# Reshaping a nanobody against a Ruoffia DUF503 protein

The binder covers a stretch of β-sheet, an adjoining loop and one spot on a helix of its target, a DUF503 domain-containing protein from Ruoffia. This surface mixes hydrophobic, polar and acidic side chains.

Target sequence: MHVHVLTITFIINDAYSLKDKRRIVKSIIQKSQGRFKVSAAEVAFHDILNQSELAFGIVTSDAKLGKKRLEDIFAFIESTYPIMVTEYNIAGM

Starting nanobody: QVQLQESGGGLVQPGGSLRLSCSASGSSISRYNLGWYRQALGKQRELVANIDTRGRTYYIDSVKGRFTISRDNAKNMVYLQMNSLKPEDTAVYFCNAYRYRNGRIIPGEGYWGQGTQVTVSS

In silico complex, binder last:
């Protein structure tokens, strides 16, 4: 059993209201959950207009598959949304 | 644990400059990502600039080319040089220090200062 967590911190380009930020964050979470079958939540910077931290978690029997899926989520987010990633980390448990 | 204190705010005319300082105590900032944030009256707090542990910097578009974030790990200081100031830059400015430990920020959003007021008015 392998547990992997992706943590990604990013700046949201052109967020002019908390409503705009929440819409982008909700979209990232919902699409990542649907496409990659992971657990996801915002875990920091909830009240910061243009910054967020998300965590994505997966449990697998194959550590390489778990890490690969999380790397695919990172690539999906970075290519699909108007964000600038400032830090990310993938950790196994 | 890190305690942060901002200084250097004040009243300045449009086009003017200010340098904000953030003094850290309790622990070295060398392993922390550092950010300057601002909050105008009635608005949500926003990130303005970030500098990571390797010295790489990030800025929001509205301040790029006018503001410079820097760190001095030996003095436990982080700075924001603010040039060509505009009325829309008026806000309380906060510094923040955060780092990942075992894949998470500690604690939550890390540590915040109490803020320093910057007012840009003609």

All structures and binding effects here are predictions from computer-built interfaces, not measurements. Numbering runs sequentially along each chain, without an antibody scheme. Swapped residues are always the binder's, and each candidate is built from, and compared with, the best design so far.

## Glutamate in place of Arg104, asparagine in place of Gly110

Problem. Neither original residue, both in CDR3, steadily contacts the target. Is this candidate predicted to bind more tightly than the starting design?

Solution. No, far less tightly. No reliable binding pose emerges, which the old contacts do not explain.

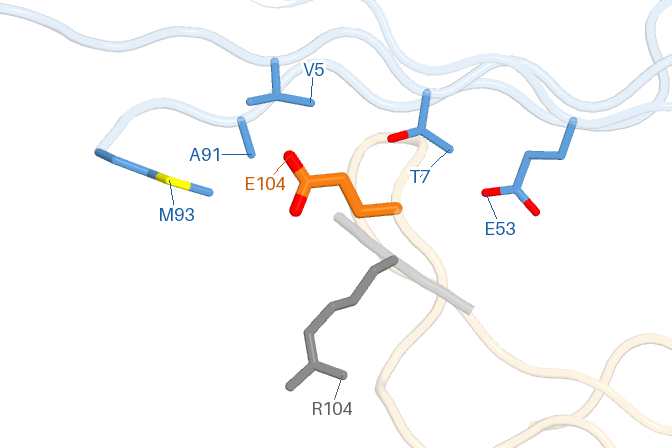
Glutamate (orange) in place of Arg104 (gray), overlaid on the earlier pose, with target Val5, Glu53 and Met93 in blue. The close-ups each come from a single predicted structure, whose polar contacts are dashed; the text goes by what most predictions agree on, which may be fewer bonds.

## Aspartate in place of Asn33, leucine in place of Tyr58

Problem. Asn33 in CDR1 grazes target Glu87, while Tyr58 in CDR2 rests against target Met84 and Thr86. Would modelled binding be weaker or stronger?

Solution. Much weaker, most likely, with no dependable pose. Placing an acid near Glu87 may contribute.

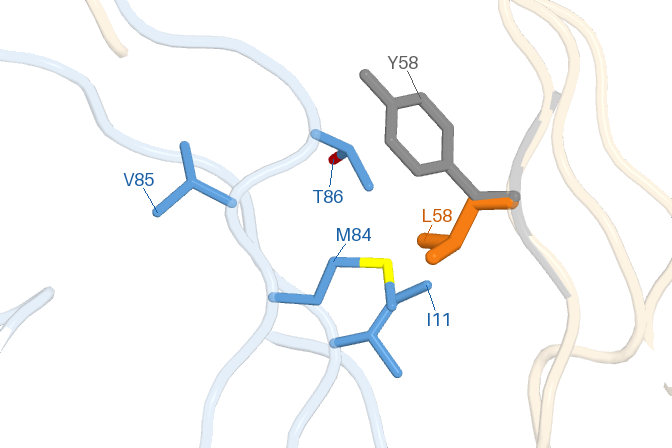
Leucine in place of Tyr58, overlaid on the earlier pose beside target Met84 and Thr86.

## Aspartate in place of Tyr58, arginine in place of Tyr100, methionine in place of Glu109

Problem. Tyr58 covers target Met84 and Thr86. In CDR3, Tyr100 meets target Thr7 and Glu87 and hydrogen-bonds to Thr9, while Glu109 lies against target Ala44 and Phe45 and bonds to the backbone of Phe45 and His46. Would these swaps be a gain or a loss?

Solution. A large predicted loss, leaving the pose uncertain. Disturbing three contact sites together is probably too much.

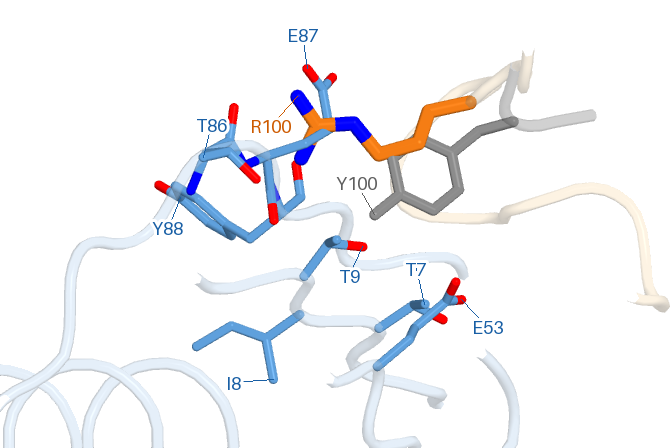
Arginine in place of Tyr100, overlaid on the earlier pose beside target Thr7, Thr9 and Glu87.

## Aspartate in place of Gly103, methionine in place of Ile105

Problem. In CDR3, Gly103 brushes target Asn89 and Ala91, and Ile105 brushes target Glu53. Is tighter binding expected?

Solution. No, far looser, without a convincing pose. The loop may need glycine's small size or flexibility.

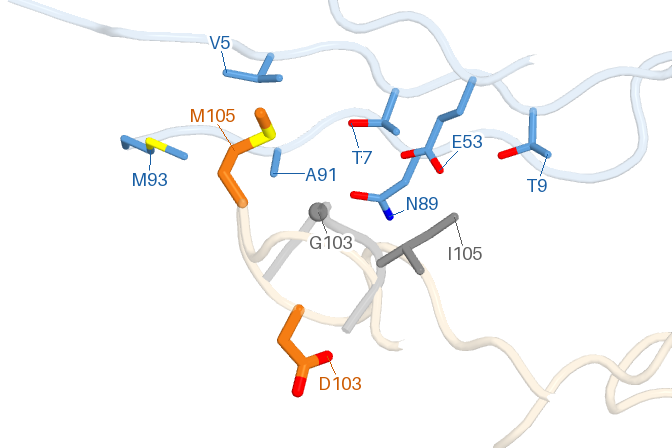
Aspartate in place of Gly103 and methionine in place of Ile105, overlaid on the earlier pose beside target Glu53 and Asn89.

## Glutamate in place of both Arg104 and Pro107, asparagine in place of Gly110

Problem. None of these CDR3 residues holds a steady target contact. Would predicted binding weaken or strengthen?

Solution. It most likely weakens greatly. As with the first candidate, no clear pose forms, perhaps because the loop changes shape.

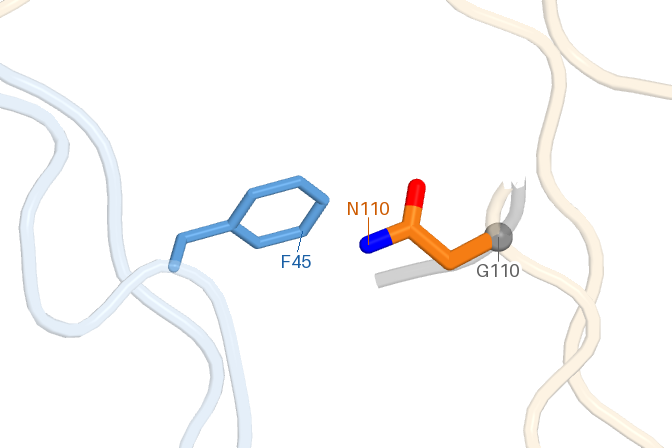
Asparagine in place of Gly110, overlaid on the earlier pose with target Phe45.

## Arginine in place of Tyr98, lysine in place of Glu109

Problem. Tyr98 in CDR3 leans on target Phe45, and Glu109 bonds to that target loop's backbone. Is this a gain or a loss?

Solution. Neither one, by prediction. Arg98 keeps the Phe45 contact and adds a salt bridge to target Glu53, while Lys109 loses its hold. The effects may cancel.

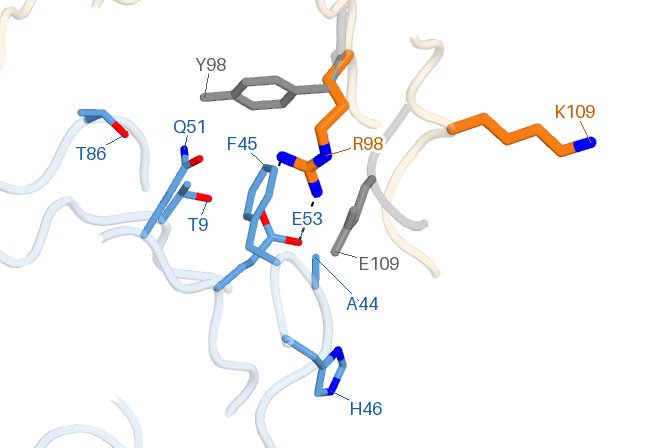
Arginine in place of Tyr98 and lysine in place of Glu109, with target Phe45, His46 and Glu53.

## Leucine in place of Asn96, isoleucine in place of Tyr98, phenylalanine in place of Gly108

Problem. Within CDR3, Asn96 grazes target Phe45, Tyr98 presses against it, and Gly108 skims target Ala44. Is this candidate predicted to bind more tightly?

Solution. No, far less tightly, with no trustworthy pose. Phenylalanine may crowd the space glycine leaves.

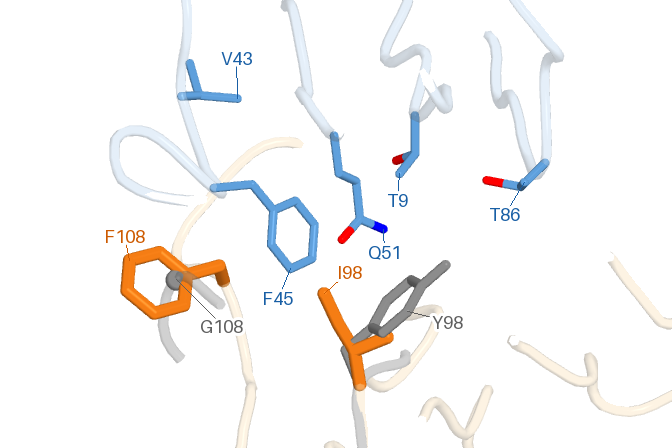
Isoleucine in place of Tyr98 and phenylalanine in place of Gly108, overlaid on the earlier pose beside target Val43 and Phe45.

## Glutamate in place of Thr57, threonine in place of Tyr100

Problem. Thr57 in CDR2 has no steady partner, whereas Tyr100 spans target Thr7, Thr9 and Glu87. Would modelled binding be weaker or stronger?

Solution. Much weaker, most likely, and the pose is unresolved. Threonine may be too short to replace the ring.

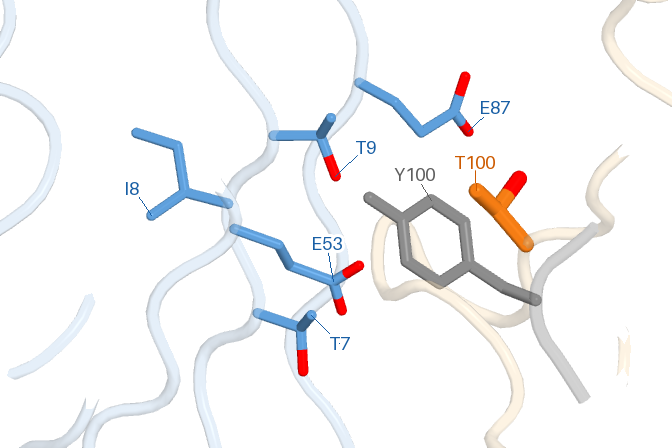
Threonine in place of Tyr100, overlaid on the earlier pose beside target Thr7, Thr9 and Glu87.

## Tyrosine in place of Asn33, phenylalanine in place of Gly108

Problem. Asn33 and Gly108 lightly touch target Glu87 and Ala44, respectively. Would two rings bring a gain or a loss?

Solution. A large computed loss, with no settled pose. Crowding is plausible at either site.

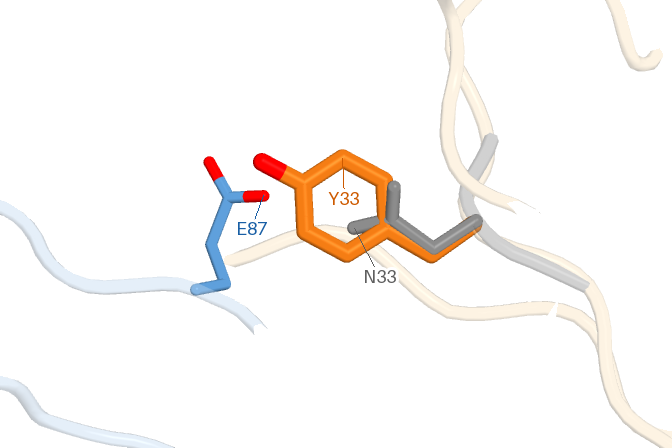
Tyrosine in place of Asn33, overlaid on the earlier pose beside target Glu87.

## Glutamate in place of Tyr98, phenylalanine in place of Tyr100

Problem. Tyr98 contacts target Phe45, and Tyr100 contacts target Thr7, Thr9 and Glu87. Is this candidate expected to bind more tightly?

Solution. No, about as tightly. Glu98 retains Phe45 but sits near the like charge of target Glu53, Phe100 retains only Glu87, and binder Glu109 loses its hydrogen bonds. These contacts do not explain the tolerance.

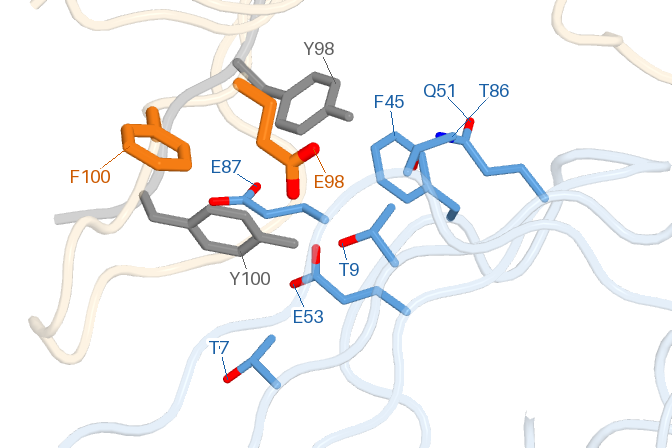
Glutamate in place of Tyr98 and phenylalanine in place of Tyr100, with target Phe45, Glu53 and Glu87.

## Arginine in place of Tyr58, valine in place of Gly108

Problem. Tyr58 sits on target Met84 and Thr86, and Gly108 skims target Ala44. Would predicted binding be weaker or stronger?

Solution. Probably neither; roughly equal. Arg58 preserves the packing and bonds to the backbone of target Val85, while Val108 meets target Glu53. Binder Glu109 loses its bond to target His46, possibly offsetting these additions.

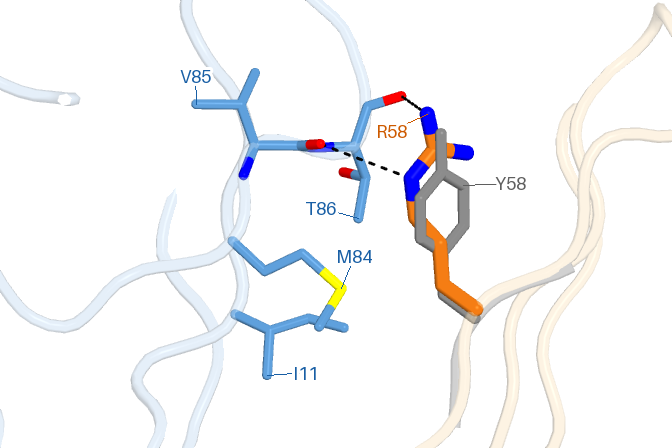
Arginine in place of Tyr58, with target Met84, Val85 and Thr86.

## Glutamine in place of Tyr58, phenylalanine in place of Gly108, threonine in place of Glu109

Problem. Tyr58 covers target Met84 and Thr86, Gly108 grazes target Ala44, and Glu109 bonds to the adjoining target loop. Is this a gain or a loss?

Solution. A large predicted loss. Every candidate carrying Phe108 lacks a reliable pose, suggesting excess bulk, although that swap never appears alone.

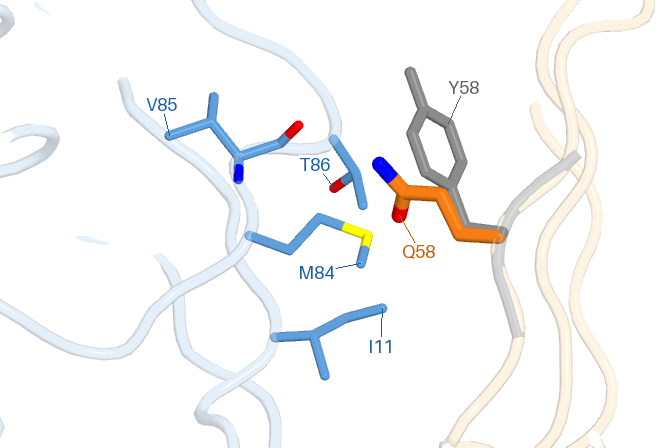
Glutamine in place of Tyr58, overlaid on the earlier pose beside target Met84 and Thr86.

## Aspartate in place of Asn50, tyrosine in place of Gly103

Problem. Binder Asn50 in CDR2 just reaches target Thr86, and Gly103 brushes target Asn89 and Ala91. Is tighter binding predicted?

Solution. No, far looser, with no credible pose. Losing Gly103 is again a possible cause. The starting design remains the best design so far.

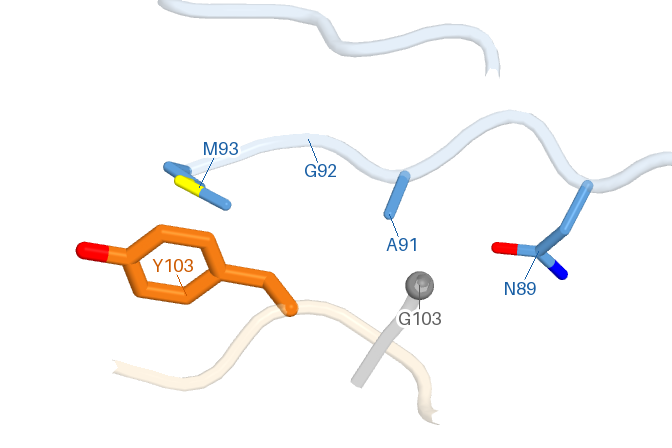
Tyrosine in place of Gly103, overlaid on the earlier pose beside target Asn89 and Ala91.

## Histidine in place of Tyr58, leucine in place of Glu109

Problem. Tyr58 rests on target Met84 and Thr86, while Glu109 holds target Ala44, Phe45 and His46. Would modelled binding be weaker or stronger?

Solution. Stronger, most likely, and both swaps carry forward. His58 keeps both contacts, while Leu109 has no steady partner. Binder Tyr98 gains packing and a hydrogen bond with target Glu53, and binder Ile105 reaches target Met93, so CDR3 may settle more favorably.

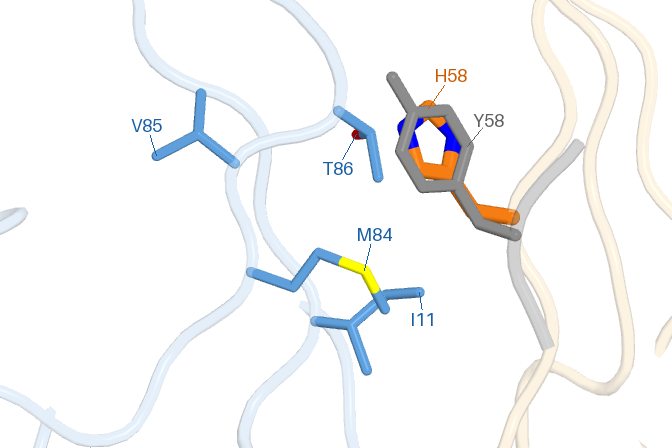
Histidine in place of Tyr58, with target Met84 and Thr86.

## Asparagine in place of both Asp52 and Arg101, lysine in place of Tyr98

Problem. Asp52 in CDR2 and Arg101 in CDR3 lack steady contacts. Tyr98 now touches target Ala44 and Phe45 and bonds to Glu53. Would these swaps be a gain or a loss?

Solution. A predicted gain, and all three are kept. Lys98 retains Phe45 and forms a salt bridge with Glu53. Asn52 grazes target Thr86 and Glu87, and Asn101 grazes target Asn89.

Elsewhere in the binder, Arg54 pairs with Glu87 and the Gly103 backbone bonds to Asn89, although Tyr100 loses its bonds to target Thr9 and Glu53. Better charge matching with the two target glutamates may explain the gain.

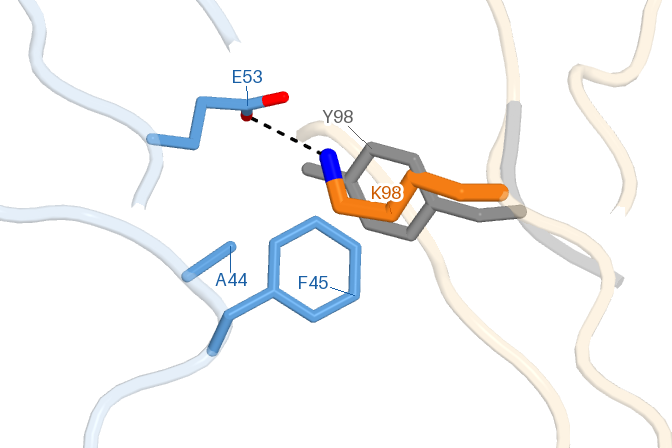
Lysine in place of Tyr98, with target Ala44, Phe45 and Glu53.

## Histidine in place of Asn102, glutamate in place of Leu109

Problem. In CDR3, Asn102 lightly touches target Asn89, and Leu109 has no lasting contact. Is this candidate expected to bind more tightly than the best design so far?

Solution. Yes, more tightly, and both swaps stay. His102 still only grazes Asn89, but Glu109 regains target Ala44 and Phe45, including the bond to the Phe45 backbone. Binder Tyr100 and the Arg104 backbone also engage Asn89, while binder Leu47 leaves target Gln51. The restored grip on the target loop probably helps.

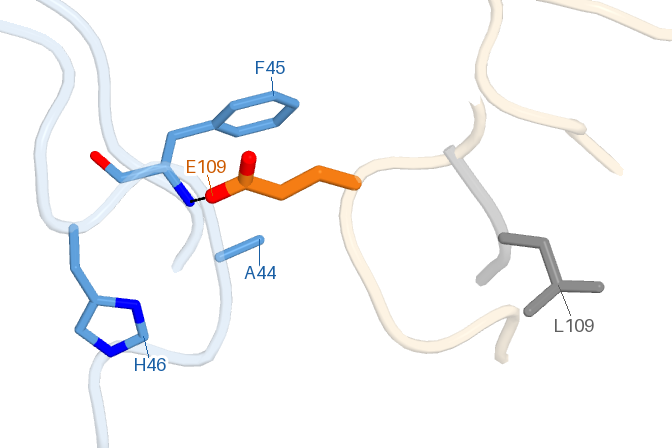
Glutamate in place of Leu109, with the old binder overlaid on the new pose beside target Ala44, Phe45 and His46.

## Tyrosine in place of His58, arginine in place of Asn101

Problem. His58 lies against target Met84 and Thr86, and the Asn101 backbone now bonds to target Asn89. Would predicted binding be weaker or stronger?

Solution. Weaker, most likely, so neither swap is kept. Tyr58 keeps the same partners, and binder Tyr100 regains bonds to target Thr9 and Glu53. However, Arg101 only brushes Asn89, which also loses its contacts with binder Tyr100, Gly103 and Arg104. Losing that network is the likely cost.

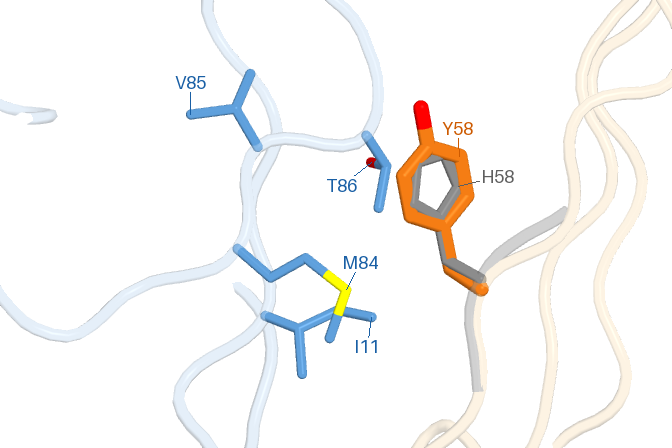
Tyrosine in place of His58, with target Met84 and Thr86.

## What this target wants from a binder

The best design overall carries Asn52, His58, Lys98, Asn101 and His102, with Glu109 restored. It is predicted to bind far better than the start, through a confidently modelled interface.

Final sequence: QVQLQESGGGLVQPGGSLRLSCSASGSSISRYNLGWYRQALGKQRELVANINTRGRTHYIDSVKGRFTISRDNAKNMVYLQMNSLKPEDTAVYFCNAKRYNHGRIIPGEGYWGQGTQVTVSS

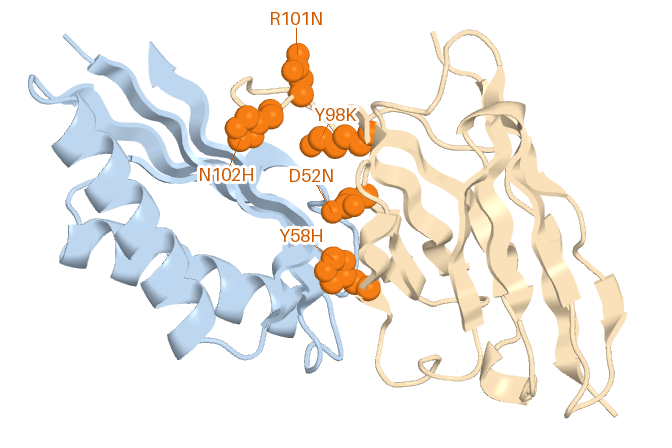
The whole final complex, with the target pale blue, the binder pale orange and side chains that differ from the start as orange spheres.

The favored pose rests on framework residues that no candidate varies. Binder Tyr37, Arg45 and Trp112 surround target Ile48, while binder Gln44, Glu46 and Leu47 meet target Leu18, Leu49 and Ile11, respectively.

Around this base, the predictions favor positive side chains facing the target's acids, with binder Lys98 at Glu53 and binder Arg54 at Glu87. Charge at 98 is not decisive alone, since candidates with arginine or glutamate there both come out level. They also favor histidine at 58 over target Met84 and Thr86, an aromatic ring at 100, and glutamate at 109 against the backbone of target Phe45, although that contact is dispensable. With asparagine at 101 and glycine at 103, the favored CDR3 offers several backbone hydrogen bonds to target Asn89.

The predictions disfavor candidates that replace Gly103 or Asn33, remove the ring at 100, put phenylalanine at 108, or combine Glu104 with Asn110. Because every candidate combines swaps, each preference for a single position remains an inference.